# Nanobody variants against a DUF4357 domain-containing protein

The target was a DUF4357 domain-containing protein from Bacillota.

Target sequence: MTVNAKCKRSSEGYIVLHGSVINSKTNEKTCSGVAKKARDRAKVDENNVLLEDVLFSSPSAASMFVTGASSNGYTAWKTADGKTLKDVETSEANEL

Starting nanobody, numbered sequentially along the chain: EVQLVESGGGLVQAGGSLRLSCVASGIDIEYQYMAWYRQPPGNERDWVATILYLRKKYADSVKGRFTVSRDNAKNTLYLQMNSLEPEDTATYYCWDDDFEIWGQGTLVTVSS

The predicted pose of the binder on its target:
Amino acid sequence: MTVNAKCKRSSEGYIVLHGSVINSKTNEKTCSGVAKKARDRAKVDENNVLLEDVLFSSPSAASMFVTGASSNGYTAWKTADGKTLKDVETSEANEL
Amino acid sequence: EVQLVESGGGLVQAGGSLRLSCVASGIDIEYQYMAWYRQPPGNERDWVATILYLRKKYADSVKGRFTVSRDNAKNTLYLQMNSLEPEDTATYYCWDDDFEIWGQGTLVTVSS
């Protein structure tokens, strides 16, 4: 399934921005932990548009929050020019 | 079902080394937010180390002596413990923060 969502990386973690569309269905077999708890408490409008930013400690939790299913956040989140988060963080590790 | 199983604990003399293993099943740990915790006898569980992809963090009390690492092919998280002290005596737990899952723990005893 396809959703329109934006995530910001910060010093405190990974923030799913308000205005992101959250998939209304939770896959109870594959969505659990911090993402499922966040989905249960999320404030969304009638079109499932997120009303407040939500912070996660990992990009996979952020991705699972949006999709409602198990998700690899390092490949699901991409920059505007199409680089995956995996590519970005691997490049940063090599520069250090 | 996601499961974490720790091993490698035991009795070791002060100054010695041990490597703990945490074998995961039901998930691919490469991209998981995972940690090691320890619970000294009669005390609360304390954070030891965290790994998220390529980023590692350590508690001040173990920095320079302990190293967290991952073998993706074996789906295993490791904790290499060097220069062990009696104060490192504890049950060590593997934790997956995304799924909020604990392992059963493995006991490390460091004798003086």
């Amino acid at each position: 399934m396809t959703v329109n969502a934006k995530c910001k990386r910060s010093s405190e973690g990974y923030i799913v921005l308000h205005g992101s569309v959250i998939n209304s269905k939770t896959n109870e077999k594959t969505c659990s932990g911090v993402a499922k708890k966040a989905r249960d408490r999320a404030k969304v409008d009638e079109n499932n548009v997120l009303l407040e930013d939500v912070l996660f400690s990992s990009p996979s939790a952020a991705s699972m929050f949006v999709t409602g299913a198990s998700s690899n956040g390092y490949t699901a989140w991409k920059t505007a020019d199409g680089k995956t988060l995996k590519d970005v963080e691997t490049s940063e590790a090599n520069e250090l | 079902e996601v499961q974490l199983v720790e091993s490698g604990g035991g009795l070791v003399q002060a100054g010695g080394s041990l490597r703990l293993s945490c074998v995961a099943s039901g998930i691919d740990i490469e991209y998981q937010y995972m940690a090691w915790y320890r619970q000294p006898p009669g005390n609360e569980r304390d954070w030891v180390a965290t790994i998220l992809y390529l980023r590692k963090k350590y508690a001040d009390s173990v920095k320079g002596r302990f190293t967290v690492s991952r073998d993706n092919a074996k789906n295993t998280l490791y904790l290499q413990m060097n220069s062990l002290e009696p104060e490192d005596t504890a049950t060590y737990y593997c934790w997956d923060d995304d799924f909020e899952i604990w392992g059963q723990g493995t006991l490390v005893t460091v004798s003086s």

All structures and binding outcomes here are computational predictions, and none comes from an assay.

## Asp97 to Ser

Modeling suggested that, with Asp97 swapped to Ser, the binder retained its affinity for the target. In CDR3, the aspartate had only grazed target Val34 and Ser57, and the serine grazed just Val34. Binder Leu54 also lost its packing on target Ala93. The carboxylate apparently contributed little, and the starting design remained the baseline.

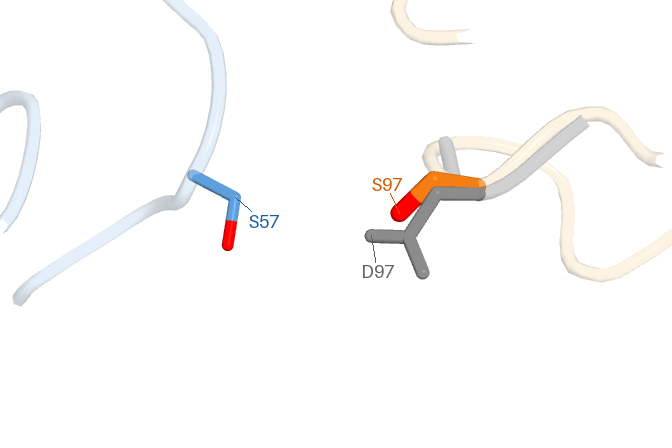
Asp97 to Ser beside target Ser57, with the old side chain in gray, the new one in orange and target residues in blue. Each close-up shows one of several predicted models, with close polar atoms joined by dashes; a bond that most other predictions lack is treated as absent in the text.

## Leu52 to Arg

The complex with the Leu52 to Arg mutant was predicted to be far looser than with the baseline. This CDR2 leucine had packed against target Ser58, Pro59 and Tyr74, whereas the mutant could not be placed reliably on the target. A long, charged side chain probably fitted poorly against the proline and tyrosine rings. Leu52 was kept.

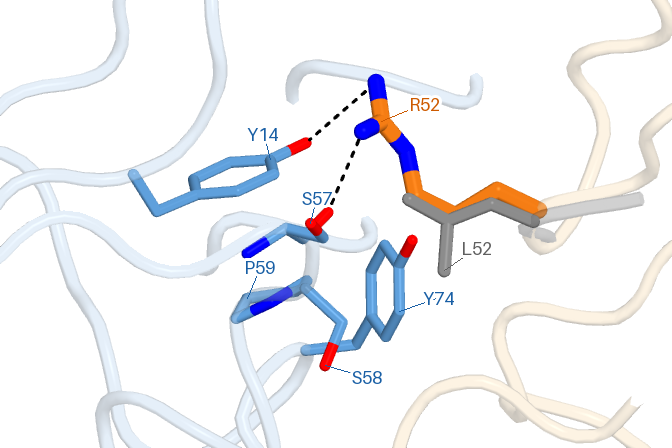
Leu52 to Arg, shown with target Tyr14, Ser57, Ser58, Pro59 and Tyr74.

## Tyr33 to Arg

Tyr33 to Arg, in CDR1, was a predicted regression from the baseline. The tyrosine had rested on target Ser57 and Ser58, both in a loop. No dependable binding geometry emerged for the arginine mutant. A flat ring may have covered these small residues better than a flexible, charged chain could, and Tyr33 stayed.

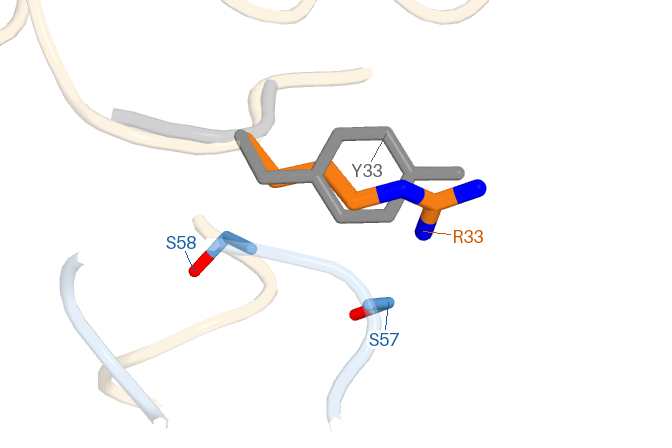
Tyr33 to Arg, shown with target Ser57 and Ser58.

## Leu54 to Arg

Swapping Leu54 to Arg produced weaker modelled binding. The CDR2 leucine had lain against Ala93 on a target helix, and the mutant's position on the target was uncertain. Since the leucine's packing had vanished without penalty in the Asp97 to Ser mutant, the trouble more likely came from introducing arginine, perhaps from its charge next to binder Arg55. The swap was dropped.

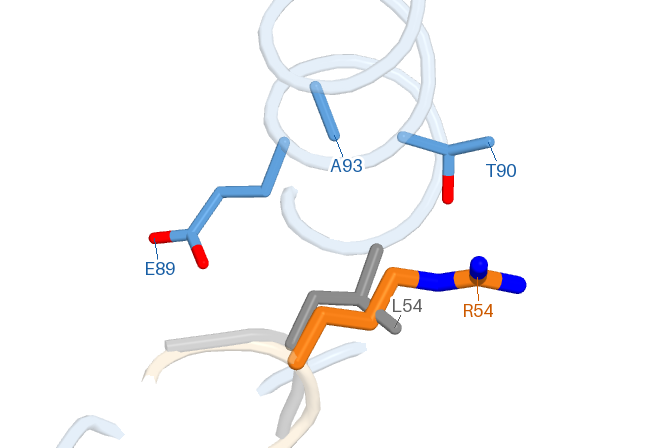
Leu54 to Arg, shown with target Glu89, Thr90 and Ala93.

## Tyr53 to Phe

With Tyr53 changed to Phe, predicted affinity rose relative to the baseline. The CDR2 tyrosine had packed on target Tyr74 and Glu89 and hydrogen-bonded to target Thr90. Phenylalanine gave up that bond, kept the packing and also lay against target Lys86. Elsewhere, binder Leu54 stopped packing on target Ala93, as did binder Glu100 on target Lys37.

Lysine and glutamate have nonpolar stems beneath their charged tips, and a ring without a hydroxyl may have settled more comfortably among them. This mutant became the baseline.

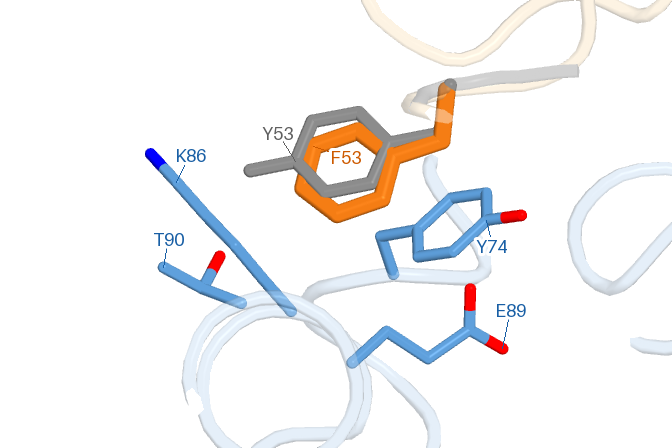
Tyr53 to Phe, shown with target Tyr74, Lys86, Glu89 and Thr90.

## Leu52 to Tyr and Asp98 to Val

Modeling suggested that, with both Leu52 to Tyr and Asp98 to Val, the binder lost much of its affinity. Leu52 had sat against target Ser58, Pro59 and Tyr74. Asp98, in CDR3, had made a backbone-to-backbone hydrogen bond with target Val34 and a hydrogen bond to target Ser58.

The double mutant had no trustworthy placement. Tyrosine may have been too bulky, and valine has no polar side chain to offer a serine, but the effects could not be separated. Neither swap was kept.

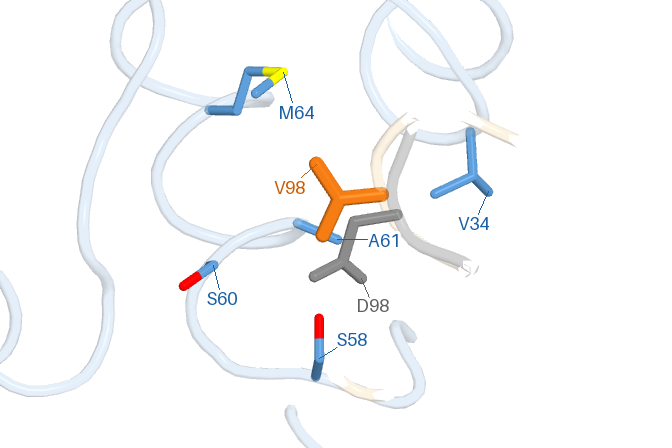
The Asp98 to Val swap, shown with target Val34, Ser58, Ser60, Ala61 and Met64.

## Leu52 to Glu

The Leu52 to Glu mutant was predicted to form a looser complex than the baseline did. Glutamate hydrogen-bonded to target Tyr74 but lost the leucine's packing on target Ser58, Pro59 and Tyr74. The new bond apparently did not repay the lost packing and the cost of drawing a carboxylate out of water. The baseline was unchanged.

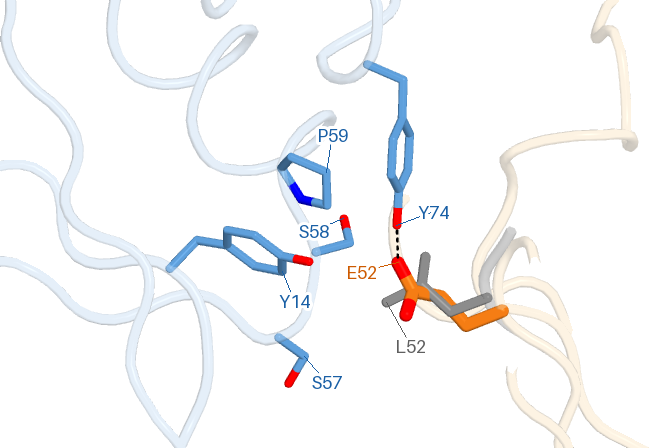
Leu52 to Glu, shown with target Tyr14, Ser57, Ser58, Pro59 and Tyr74.

## Phe53 to Leu and Leu54 to Ile

Phe53 to Leu together with Leu54 to Ile was a computed step back from the baseline. Leucine at 53 still packed on target Tyr74 but no longer on target Lys86 or Glu89. Isoleucine at 54 packed on target Ala93, where the leucine had only brushed target Glu89, Thr90 and Ala93. Losing the ring's broad face was a plausible cause, although neither swap was tried alone. Both were set aside.

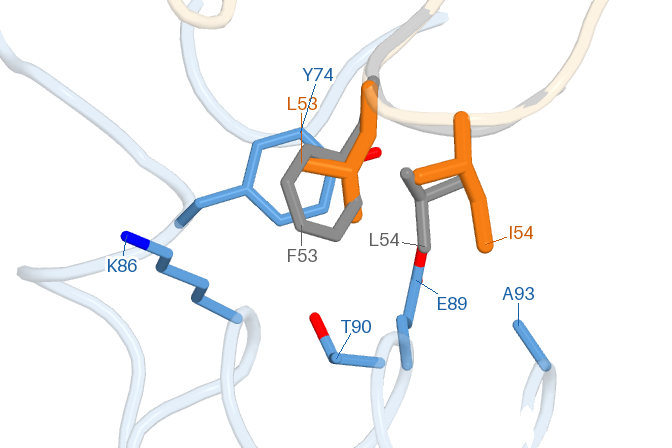
Phe53 to Leu and Leu54 to Ile, shown with target Tyr74, Lys86, Glu89, Thr90 and Ala93.

## Asp97 to Tyr

Asp97 to Tyr produced tighter predicted binding. Where the aspartate had only skimmed target Val34, tyrosine packed on target Val34, Ser57 and Ser58 and hydrogen-bonded to the Ser57 backbone. Binder Glu100 regained its packing on target Lys37, while binder Leu52 and Phe99 eased away from target Ser58 and Ser32, respectively.

The tyrosine seemed to fill space that neither aspartate nor serine had used, with a polar tip able to reach the target's main chain. It joined Phe53 in the new baseline.

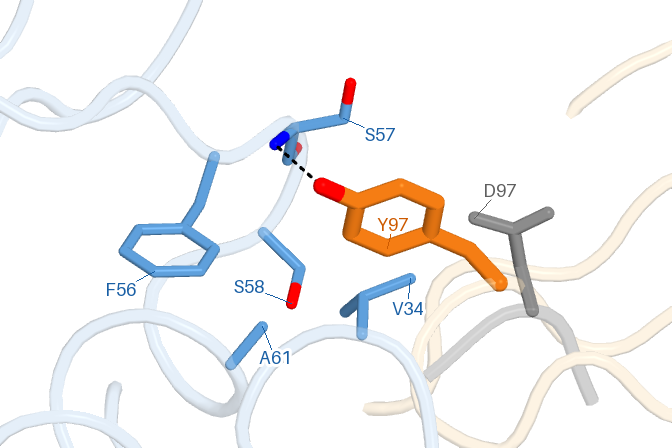
Asp97 to Tyr, shown with target Val34, Phe56, Ser57, Ser58 and Ala61.

## Phe53 to Ser

With Phe53 changed to Ser, computed affinity fell far below the baseline's. The ring had spanned target Tyr74, Lys86 and Glu89, and without it the binder found no convincing position. Serine was presumably too small and polar to cover this helical surface, in keeping with a preference for an aromatic ring. Phe53 was retained.

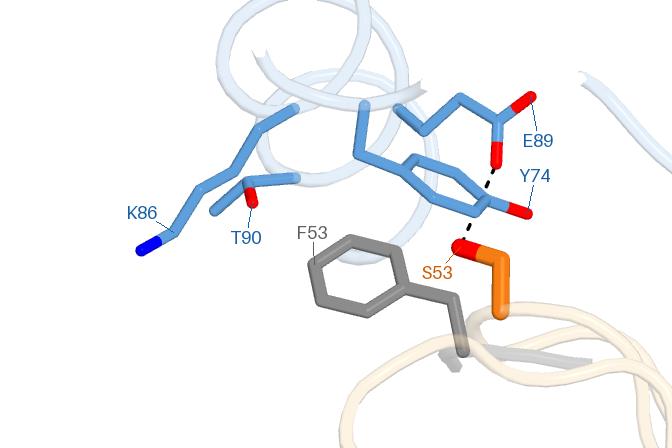
Phe53 to Ser, shown with target Tyr74, Lys86, Glu89 and Thr90.

## Tyr97 to Phe

Modeling suggested that the Tyr97 to Phe swap cost the binder affinity. The hydrogen bond to the target Ser57 backbone disappeared, and the ring's packing dwindled to a light touch on target Val34. Binder Asp98 gained a backbone hydrogen bond with target Gly33 and binder Phe99 packed on target Ser32, but binder Glu100 lost its packing on target Lys37.

The hydroxyl probably held the ring in place. Removing the same group had helped at binder position 53, so its value appeared to depend on its surroundings. Tyr97 stayed.

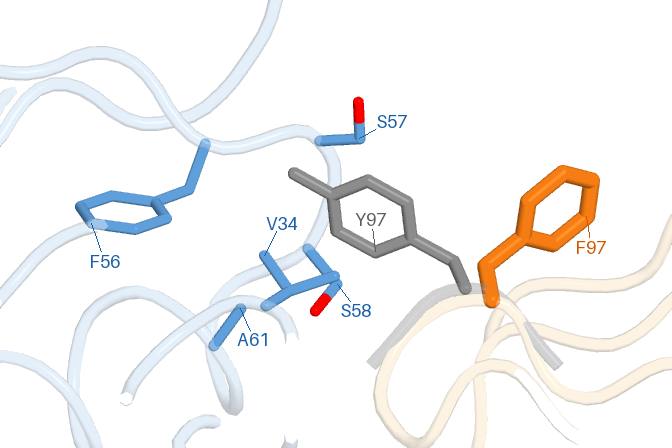
Tyr97 to Phe, shown with target Val34, Phe56, Ser57, Ser58 and Ala61.

## Asp98 to Tyr

The complex bearing Asp98 to Tyr was expected to be much looser than the baseline's. The aspartate had paired its backbone with that of target Val34, hydrogen-bonded to target Ser58 and packed on target Ala61. The mutant could not be positioned with any certainty. A large ring likely overcrowded a site suited to a short polar group, and Asp98 was kept.

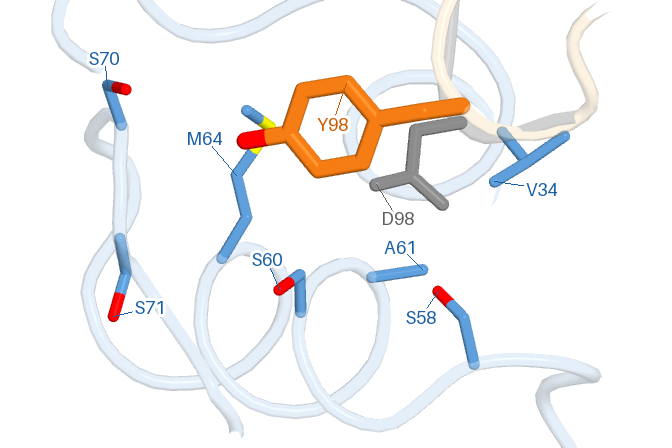
Asp98 to Tyr, shown with target Val34, Ser58, Ser60, Ala61, Met64, Ser70 and Ser71.

## Phe99 to Met and Glu100 to Asp

Phe99 to Met with Glu100 to Asp, both in CDR3, was a predicted improvement on the baseline. Methionine, like the phenylalanine, only grazed target Ser32, Gly33 and Met64. Aspartate kept the salt bridge with target Lys37 but shed the glutamate's packing on target Gly33, Val34 and Lys37.

Elsewhere, binder Leu52 regained its packing on target Ser58, and binder Asp98 gained a hydrogen bond to the target Ala61 backbone. Binder Tyr31 stopped packing on target Lys86. The swapped residues' own contacts did not explain the gain, though the loop may have seated better. Neither swap could be credited alone, and both entered the baseline.

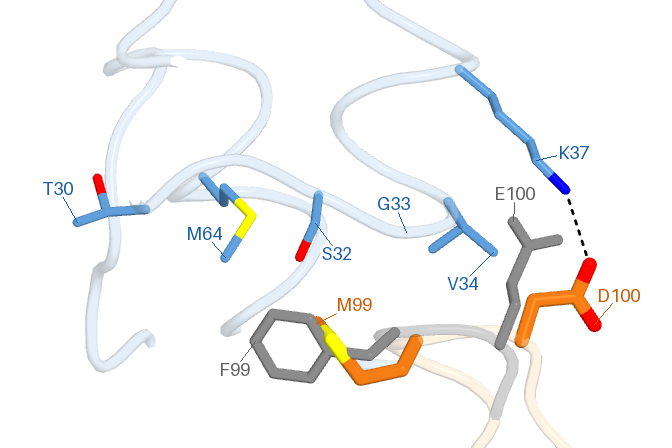
Phe99 to Met and Glu100 to Asp, shown with target Thr30, Ser32, Gly33, Val34, Lys37 and Met64.

## Tyr31 to Phe

Tyr31 to Phe left modelled binding essentially unaltered. The CDR1 tyrosine had packed on target Asn72 and Tyr74 and hydrogen-bonded to target Lys86. Phenylalanine kept that packing and lay against Lys86 instead of bonding to it, which looked like an even trade. The baseline kept Tyr31.

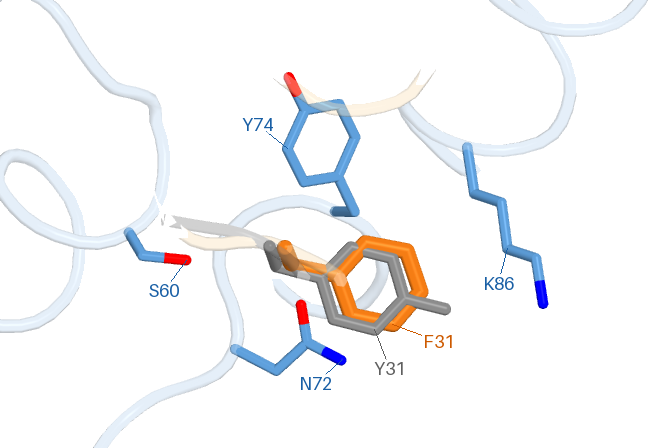
Tyr31 to Phe, shown with target Ser60, Asn72, Tyr74 and Lys86.

## Tyr97 to Ile

With Tyr97 changed to Ile, predicted affinity dropped sharply from the baseline. Isoleucine only brushed target Val34, losing the packing on target Ser57 and Ser58 and the bond to the Ser57 backbone. Binder Leu54 lost packing it had by then made on target Thr90 and Ala93, and binder Asp98 lost its bond to target Ala61. Binder Tyr31 packed on target Lys86 again.

As with phenylalanine, nonpolar bulk seemed no substitute for tyrosine's reach and hydroxyl. The swap was discarded.

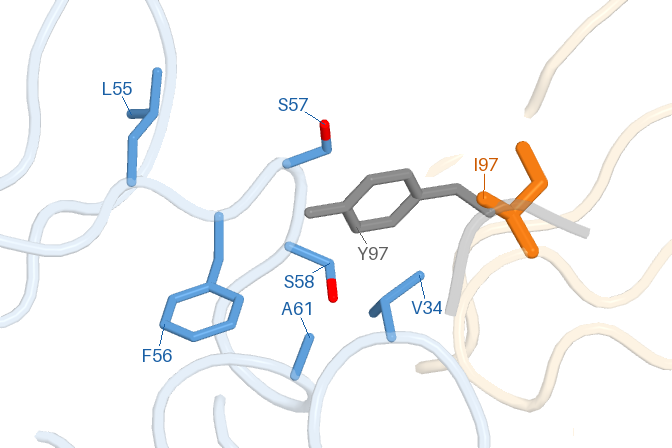
Tyr97 to Ile, shown with target Val34, Leu55, Phe56, Ser57, Ser58 and Ala61.

## Leu52 to Met

Modeling suggested that Leu52 to Met greatly reduced the binder's affinity. Methionine packed on target Ser58 but not on target Pro59 or Tyr74, and binder Asp98 lost its bond to the target Ala61 backbone. Because methionine is also nonpolar and similar in size, leucine's branched shape probably mattered as well as its lack of charge. Leu52 remained.

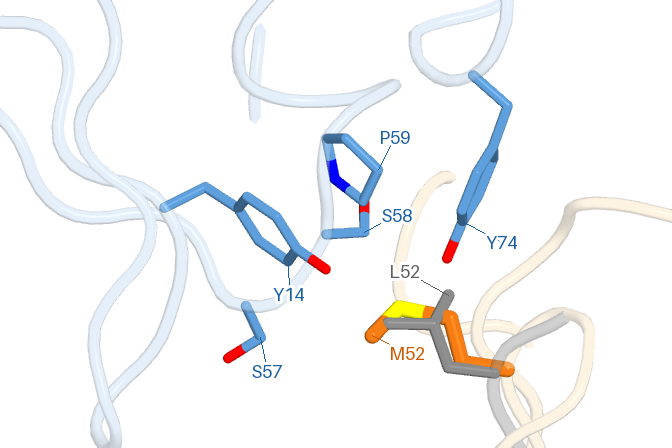
Leu52 to Met, shown with target Tyr14, Ser57, Ser58, Pro59 and Tyr74.

## The final design and the target's preferences

The best design carried Tyr53 to Phe, Asp97 to Tyr, Phe99 to Met and Glu100 to Asp. It was predicted to bind far better than the starting nanobody, with moderate confidence in the modelled interface.

Final sequence: EVQLVESGGGLVQAGGSLRLSCVASGIDIEYQYMAWYRQPPGNERDWVATILFLRKKYADSVKGRFTVSRDNAKNTLYLQMNSLEPEDTATYYCWDYDMDIWGQGTLVTVSS

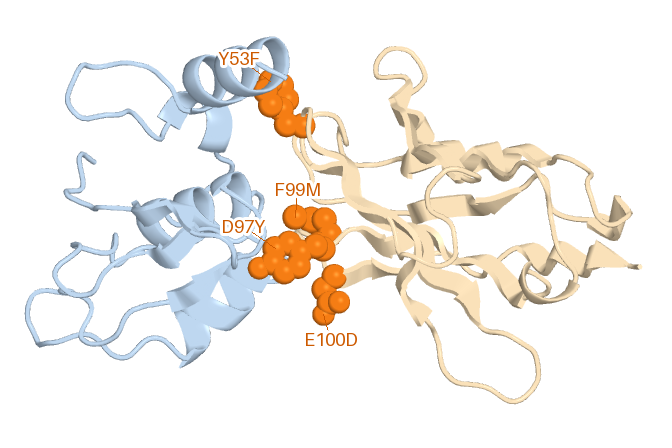
The final complex, with the target in pale blue, the binder in pale orange and side chains that differ from the start as orange spheres.

In CDR2, the predictions favored leucine at binder position 52, against target Ser58, Pro59 and Tyr74, and phenylalanine at 53, across target Tyr74, Lys86 and Glu89. Binder Leu54 lay on target Thr90 and Ala93. Binder Arg55, never varied, hydrogen-bonded to target Tyr14 and formed a salt bridge with target Glu89. In CDR1, either tyrosine or phenylalanine served at 31, and tyrosine was preferred to arginine at 33.

In CDR3, the predictions favored tyrosine at 97, bonded to the target Ser57 backbone, and aspartate at 98, linking target Val34, Ser58 and Ala61. Met99 and Asp100 were favored as a pair, preserving the salt bridge to target Lys37.

The predictions argued against arginine at binder positions 33, 52 and 54, against glutamate or even methionine at 52, against giving up the ring at 53, against purely nonpolar replacements for Tyr97, and against a bulky ring at 98.